Design review of a nanobody against LysC

The target was the Rz1-like lysis system protein LysC from Desulfovibrio, possibly a single domain of it: TWKKGLRNAELCLVMSSMTAIFGCSHPAPQPAVITPPRVLLEPCAEPQNSGATLELLKAGDTEGAALAHVRYAIAVREAMALCNSRLSAIRLYYDGMEEVLRE

The starting design was a 124-residue nanobody: QVQLVESGGGLVQAGGSLKVSCAASGRTRSIFFTAWFRQAPGKEREFVSGIFVDGLLTYADSVKGRFTISRDNTKNTVSLQMDSLKPEDTAVYYCAAARLPSGDLSDPEEYNYWGQGTQVTVSS

Folding the sequences together gives this model.
């Protein structure tokens, strides 16, 4: 881990290891492993069903419940599309690695 | 090998909009990720938004919903449309490109090429 920690962009890492000081030195240099940027490796988003559909059904508002469920389904589809795009970027990262290293 | 030139900066009132553009030339086919950073006086450069070679977009939380990054492959240009601007958005905006980034895309050291910057000033 680096002392710089994360910048103000909240892309993936928010944790900063502190702190205290001597004897907390970092380990030996790690083997050279080239990996895709961390943001591509985050778990796929899982939209939450807030329970709104069930609460609306309990209140007898069936039209509202249907709308809430449709919104949830759209959110799930969008999350899946984003996740597939991350997989595509990862594939292209490795495809491009051969070209860069050949230079 | 790759040159990046920003344009489109200027002065705008709070709540207004502005578009900055980054024209790339040279061996641009080796670029995996293009990003905008910004630097306000007395502060470090911070990541704003970026676009992967396949078109996947990323945004810093502070600009989500207000800024839109886009790319025109025919002009080899990446643009940042900035809406609902706030005085806090005042900064020099830099275009940056990375060939084989790993780890944290918010880290300026991951980027191989940088433009000269374009000033954006948002008056209150």
């Amino acid at each position: 881990t680096w002392k710089k920690g994360l910048r103000n962009a909240e892309l993936c890492l928010v944790m900063s290891s502190m702190t205290a000081i001597f004897g907390c030195s970092h380990p030996a240099p790690q083997p050279a492993v080239i990996t895709p940027p961390r943001v591509l490796l985050e778990p796929c988003a899982e939209p939450q069903n807030s329970g709104a559909t069930l609460e609306l059904l309990k209140a007898g508002d069936t039209e509202g419940a249907a709308l809430a469920h449709v919104r949830y389904a759209i959110a799930v589809r969008e999350a899946m599309a984003l996740c597939n795009s991350r997989l595509s970027a990862i594939r292209l990262y490795y495809d491009g690695m051969e070209e860069v290293l050949r230079e | 090998q790759v040159q990046l030139v920003e344009s489109g900066g200027g002065l705008v009132q709070a709540g207004g909009s502005l578009k900055v553009s980054c024209a790339a030339s040279g061996r641009t086919r080796s670029i995996f990720f293009t990003a905008w950073f910004r630097q306000a006086p007395g502060k470090e450069r911070e990541f704003v938004s970026g676009i992967f070679v396949d078109g996947l977009l990323t945004y810093a939380d502070s600009v989500k919903g207000r800024f839109t990054i886009s790319r025109d492959n025919t002009k080899n240009t990446v643009s940042l449309q900035m809406d609902s601007l706030k005085p806090e958005d005042t900064a020099v905006y830099y275009c940056a490109a990375a060939r084989l980034p790993s780890g944290d895309l918010s880290d300026p050291e991951e980027y191989n090429y940088w433009g000269q910057g374009t000033q954006v000033t948002v008056s209150s």

The modelled site combined a target loop around Pro37 with helical surfaces bearing Leu40 and running from Arg86 to Val100. The binder's CDR1 and CDR2 met the patch around target Leu40 and Ala89, while CDR3 reached from Pro37 to the terminal Glu103. Numbering is sequential along each chain and follows no antibody scheme. All structures and outcomes here are predictions, untested by experiment. Edits were always to the binder, and each mutant was compared with the parent sequence, meaning the best design up to that point.

The first mutant was Leu100Val/Ser106Glu, in CDR3. Leu100 had rested on target Tyr93, Met97 and Val100, while Ser106 had no lasting contact. I'd call the pair a predicted loser for binding. No reliable pose emerged. Valine may have been too short for that hydrophobic patch, though the added charge could also have mattered.

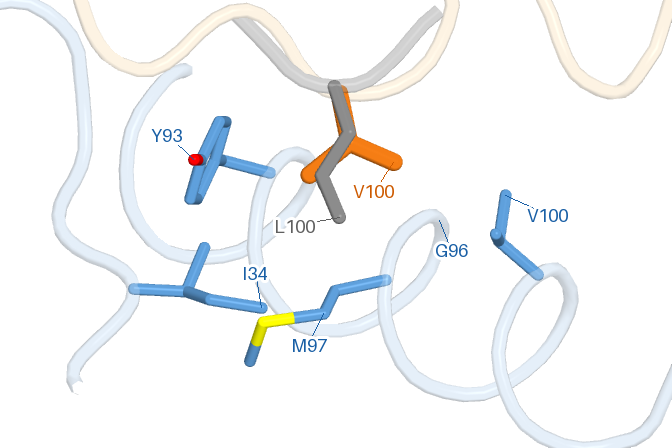
Leu100Val near target Tyr93, Met97 and Val100, with the old side chain gray, the new one orange and target residues blue. Each close-up shows one of several predicted models, with close polar atoms joined by dashes; the text follows the consensus of the predictions, so the two can differ.

Asp104Glu/Asn112Asp changed two CDR3 residues that had no steady partner. With these edits applied, predicted binding was enhanced, and the mutant became the parent sequence. Asp112 formed a salt bridge with target Lys3, while Glu104 only grazed target Arg38. Binder Leu100 added packing against target Trp2 and Leu101 and a backbone hydrogen bond to Trp2. The new charge pair plausibly helped engage the target's N-terminus, but neither edit was tested alone.

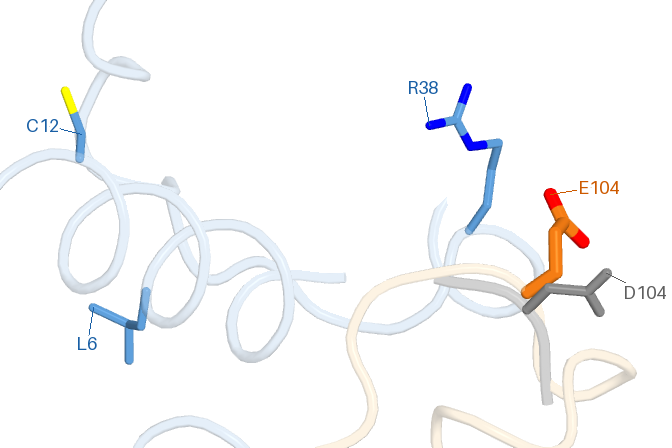
Asp104Glu with target Leu6, Cys12 and Arg38.

Arg99Ile/Gly103Arg also lay in CDR3. Arg99 had packed against target Val100 and paired with Glu103, and Gly103 had brushed target Pro37 and Arg38. The predicted result was a large loss relative to the parent sequence. The complex could not be placed with confidence. Removing a salt bridge and putting a long cation near target Arg38 were both possible causes.

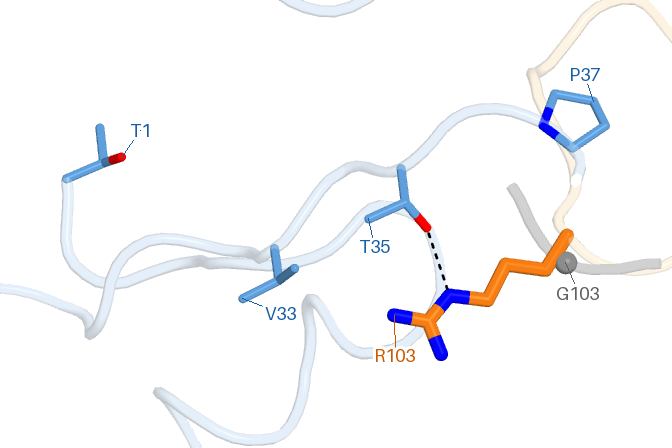
Gly103Arg with target Thr1, Val33, Thr35 and Pro37.

Leu100Phe replaced a leucine that now touched target Trp2, Ile34, Tyr93, Met97, Val100 and Leu101. As a result, predicted affinity was lost. The ring lay on target Tyr93, Gly96, Met97 and Val100 but gave up Trp2, Ile34 and Leu101, and neighboring binder Arg99 lost its packing and salt bridge. A flat, rigid ring apparently fitted this pocket less well than leucine and shifted the loop.

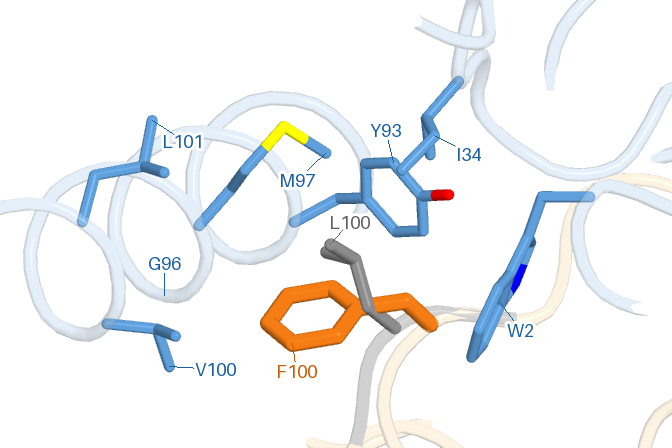
Leu100Phe among target Trp2, Ile34, Tyr93, Met97, Val100 and Leu101.

Leu100Phe/Asp112Ser combined the same substitution with a change to the partner of target Lys3. Weaker binding was computed for this mutant. Phe100 touched only target Gly96, Met97 and Val100, binder Arg99 again lost its contacts, and Ser112 found no partner. Since phenylalanine alone had been unfavorable, the cost of losing the Lys3 bridge remained unclear.

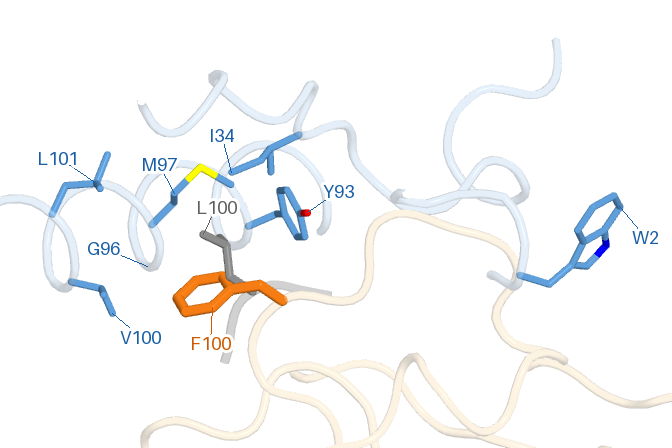
Leu100Phe with target Trp2, Tyr93, Gly96, Met97 and Val100.

Asp54Tyr, in CDR2, replaced a residue that sat against target Ala89 and hydrogen-bonded to its backbone and to Ser88. I'd call it a heavy loser for predicted binding. It yielded no trustworthy pose. Tyrosine was probably too bulky for a position so close to the helix.

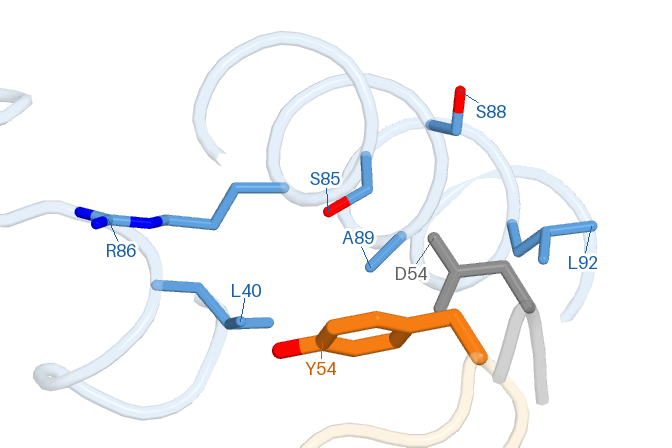
Asp54Tyr beside target Ser85, Ser88, Ala89 and Leu92.

In Ser102Val/Glu109Trp, the CDR3 serine had hydrogen-bonded to the backbone of target Thr35, and the glutamate had lightly touched target Arg7. With both edits applied, modelled binding was sharply reduced. The binding mode became uncertain. Valine lacks the hydroxyl for that bond, and tryptophan removed an acid near the target's basic N-terminal stretch, so either could have been responsible.

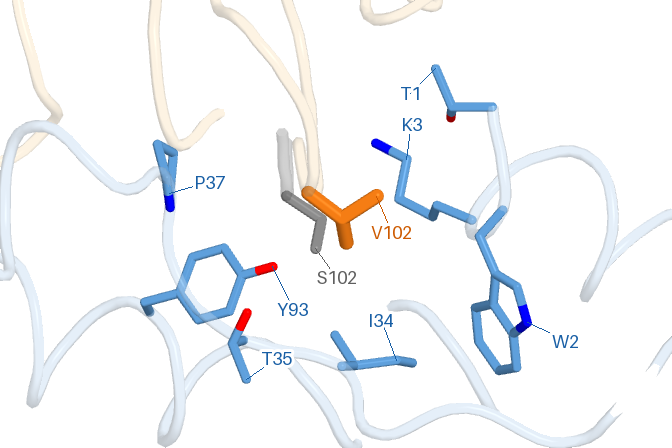
Ser102Val near target Thr1, Ile34, Thr35 and Pro37.

Arg27Lys/Arg99Trp changed the CDR1 and CDR3 arginines that both paired with target Glu103. The prediction for binding was a loss against the parent sequence. Lys27 made no steady contact, and Trp99 lay against target Lys3 and Val100, while binder Leu100 slipped off target Val100 and Leu101. The new packing seemingly could not make up for the two missing salt bridges.

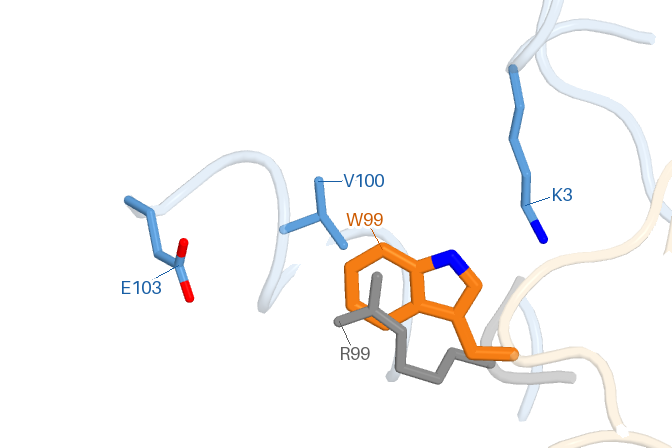
Arg99Trp with target Lys3, Val100 and Glu103.

Leu105Asp altered a CDR3 residue that had leaned on target Pro37. This edit cost a great deal of predicted affinity. No dependable complex was obtained. The likely reason was that a carboxylate, which is costly to strip of water, suited the nonpolar proline ring poorly.

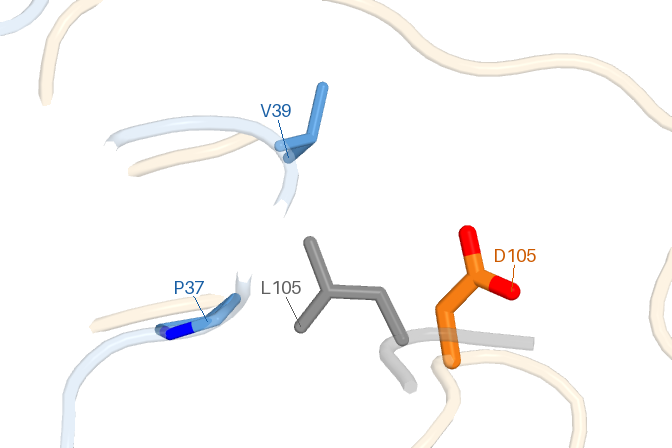
Leu105Asp next to target Pro37 and Val39.

Phe32Leu, in CDR1, replaced a ring that spanned target Pro37, Leu40, Ala89 and Tyr93. Much weaker binding was computed. The mutant had no well-defined pose. Although still hydrophobic, leucine presumably offered too little surface to join the target's loop and helices.

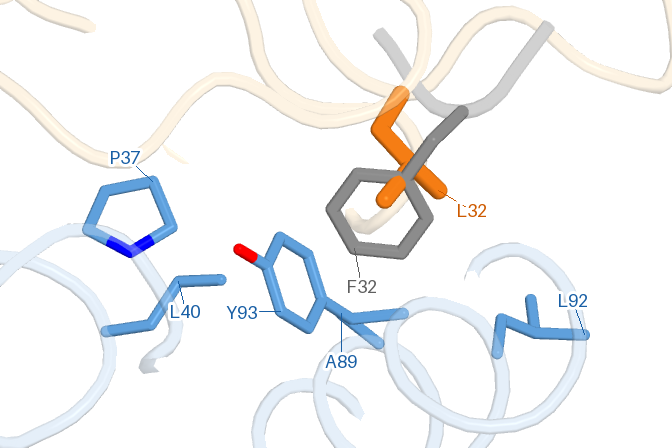
Phe32Leu among target Pro37, Leu40, Ala89, Leu92 and Tyr93.

Gly103Ile added a branched side chain where the binder had just skimmed target Pro37 and Arg38. I'd call it a loser by a wide predicted margin. Ile103 made a backbone-to-backbone hydrogen bond with target Arg38, so the contacts did not explain the result. The loop may have needed glycine's small size or conformational freedom, which would also fit the earlier arginine mutant.

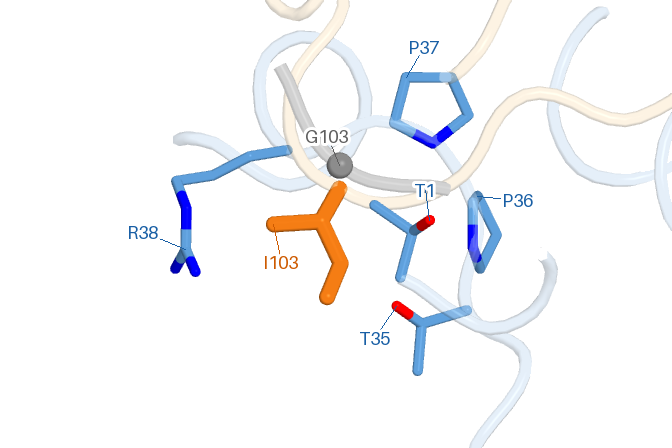
Gly103Ile with target Thr35, Pro36, Pro37 and Arg38.

Leu100Pro/Ser102Gly changed both the leucine in the pocket around target Trp2 and Met97 and the serine bonded to target Thr35. With this pair applied, predicted binding fell steeply. No convincing pose remained. Proline shortens the side chain and removes the backbone NH, and glycine removes the hydroxyl, so both could have loosened CDR3.

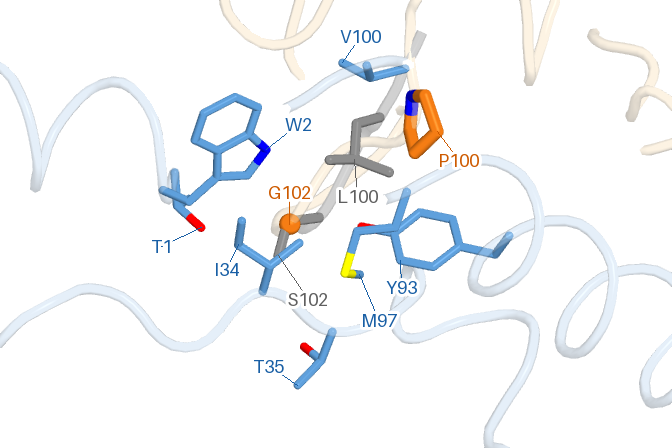
Leu100Pro/Ser102Gly laid onto the parent sequence's pose, with target Trp2, Thr35, Tyr93, Met97 and Val100.

Asp54Asn swapped an acid for an amide at the CDR2 position bonded to target Ser88 and the Ala89 backbone. The predicted result was a gain in binding, and this mutant became the parent sequence. Asn54 stayed against target Ala89 but now hydrogen-bonded to both the side chain and backbone of Ser85, while binder Phe32 gained target Leu92. Unlike tyrosine, asparagine kept the original size, and a neutral group that both donates and accepts hydrogen bonds probably suited this helix face better than a charge.

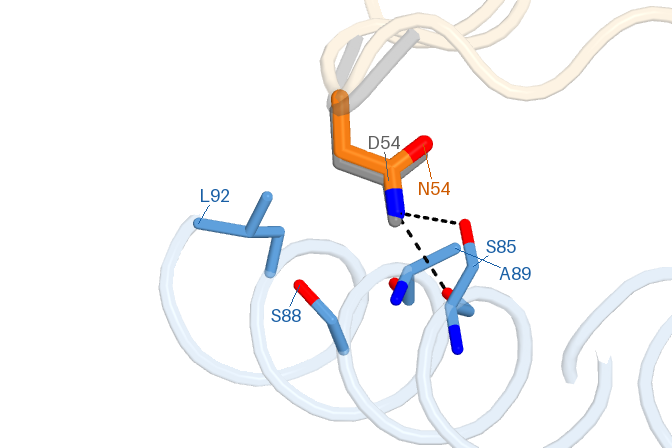
Asp54Asn beside target Ser85, Ser88, Ala89 and Leu92.

Phe32Val shortened the residue now covering target Pro37, Leu40, Ala89, Leu92 and Tyr93. As a result, much predicted affinity was lost. Val32 held no steady contact. Binder Phe52 picked up target Pro37 and Val39, Asp107 replaced Glu109 as the partner of target Lys4, and binder Leu100 lost target Leu101. These shifts apparently could not compensate for the missing ring.

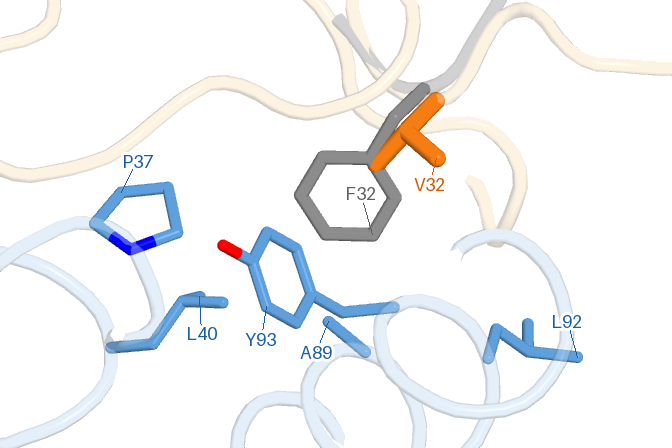
Phe32Val among target Pro37, Leu40, Ala89, Leu92 and Tyr93.

Ala98Gly/Glu104Asp changed a CDR3 alanine with no steady contact and the glutamate that grazed target Arg38. Computed binding was essentially unaltered, and the parent sequence was kept. Neither new residue engaged the target. Binder Gly103 gained a backbone hydrogen bond to target Thr35, while Ser102 lost a bond to that threonine and Pro101 left target Pro37. This tolerance suggested, without proving, that Asp112 had mattered more than Glu104 in the earlier gain.

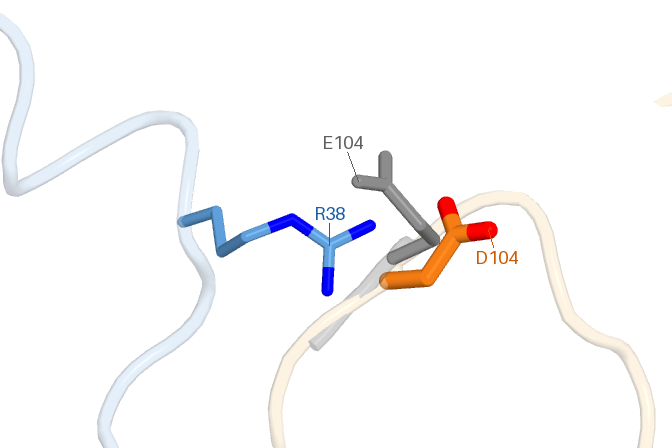
Glu104Asp near target Arg38.

Phe32Leu/Ser102Gly replaced the CDR1 ring and the serine that bonded to the backbone and side chain of target Thr35. I'd call it a predicted loser for binding. Leu32 reached only target Leu92 and Tyr93, and Gly102 made just glancing contacts. Binder Phe52 gained target Pro37, Val39 and Ala89, but Val53, Arg99 and Leu100 each lost some packing. Leucine again seemed too small, although the contacts did not show why the loss was milder than with Phe32Leu alone on the earlier parent.

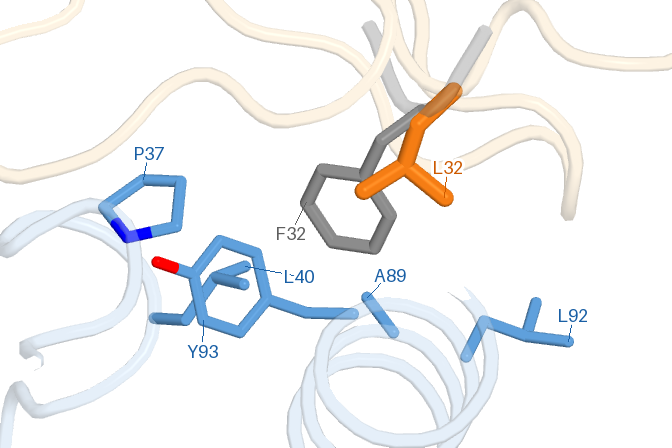
Phe32Leu with target Pro37, Leu40, Ala89, Leu92 and Tyr93.

The best design overall carried Asp54Asn/Asp104Glu/Asn112Asp. It was predicted to bind far better than the start, with moderate confidence in its interface. Its sequence was: QVQLVESGGGLVQAGGSLKVSCAASGRTRSIFFTAWFRQAPGKEREFVSGIFVNGLLTYADSVKGRFTISRDNTKNTVSLQMDSLKPEDTAVYYCAAARLPSGELSDPEEYDYWGQGTQVTVSS

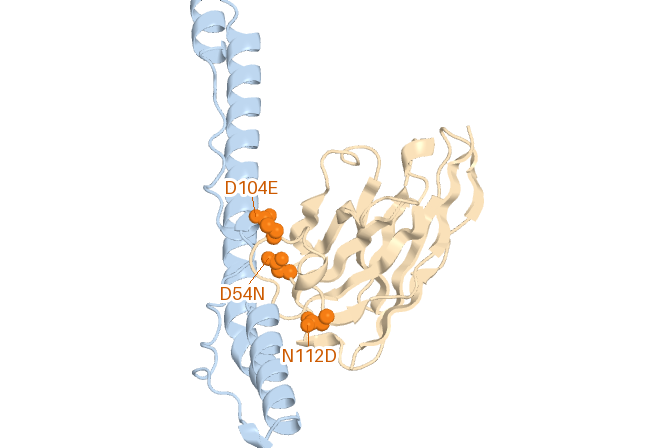
The final complex, with the target pale blue, the binder pale orange and the side chains that differ from the start as orange spheres.

The predictions favored a binder with closely fitted hydrophobic anchors: phenylalanine at 32 across target Pro37, Leu40, Ala89, Leu92 and Tyr93, leucine at 100 among target Trp2, Tyr93, Met97, Val100 and Leu101, and leucine at 105 on target Pro37. They also favored a small neutral amide at 54 against target Ser85 and Ala89, and glycine at 103. With weaker support, because these positions changed only in combinations, they favored serine at 102 for target Thr35, arginines at 27 and 99 for the target's acidic C-terminus, and acids at 109 and 112 for target Lys4 and Lys3. Positions 98 and 104 appeared tolerant of small changes. The edits to avoid, on these predictions, were a smaller side chain at 32, a ring and probably a shorter residue at 100, bulk at 54 or 103, and an acid at 105.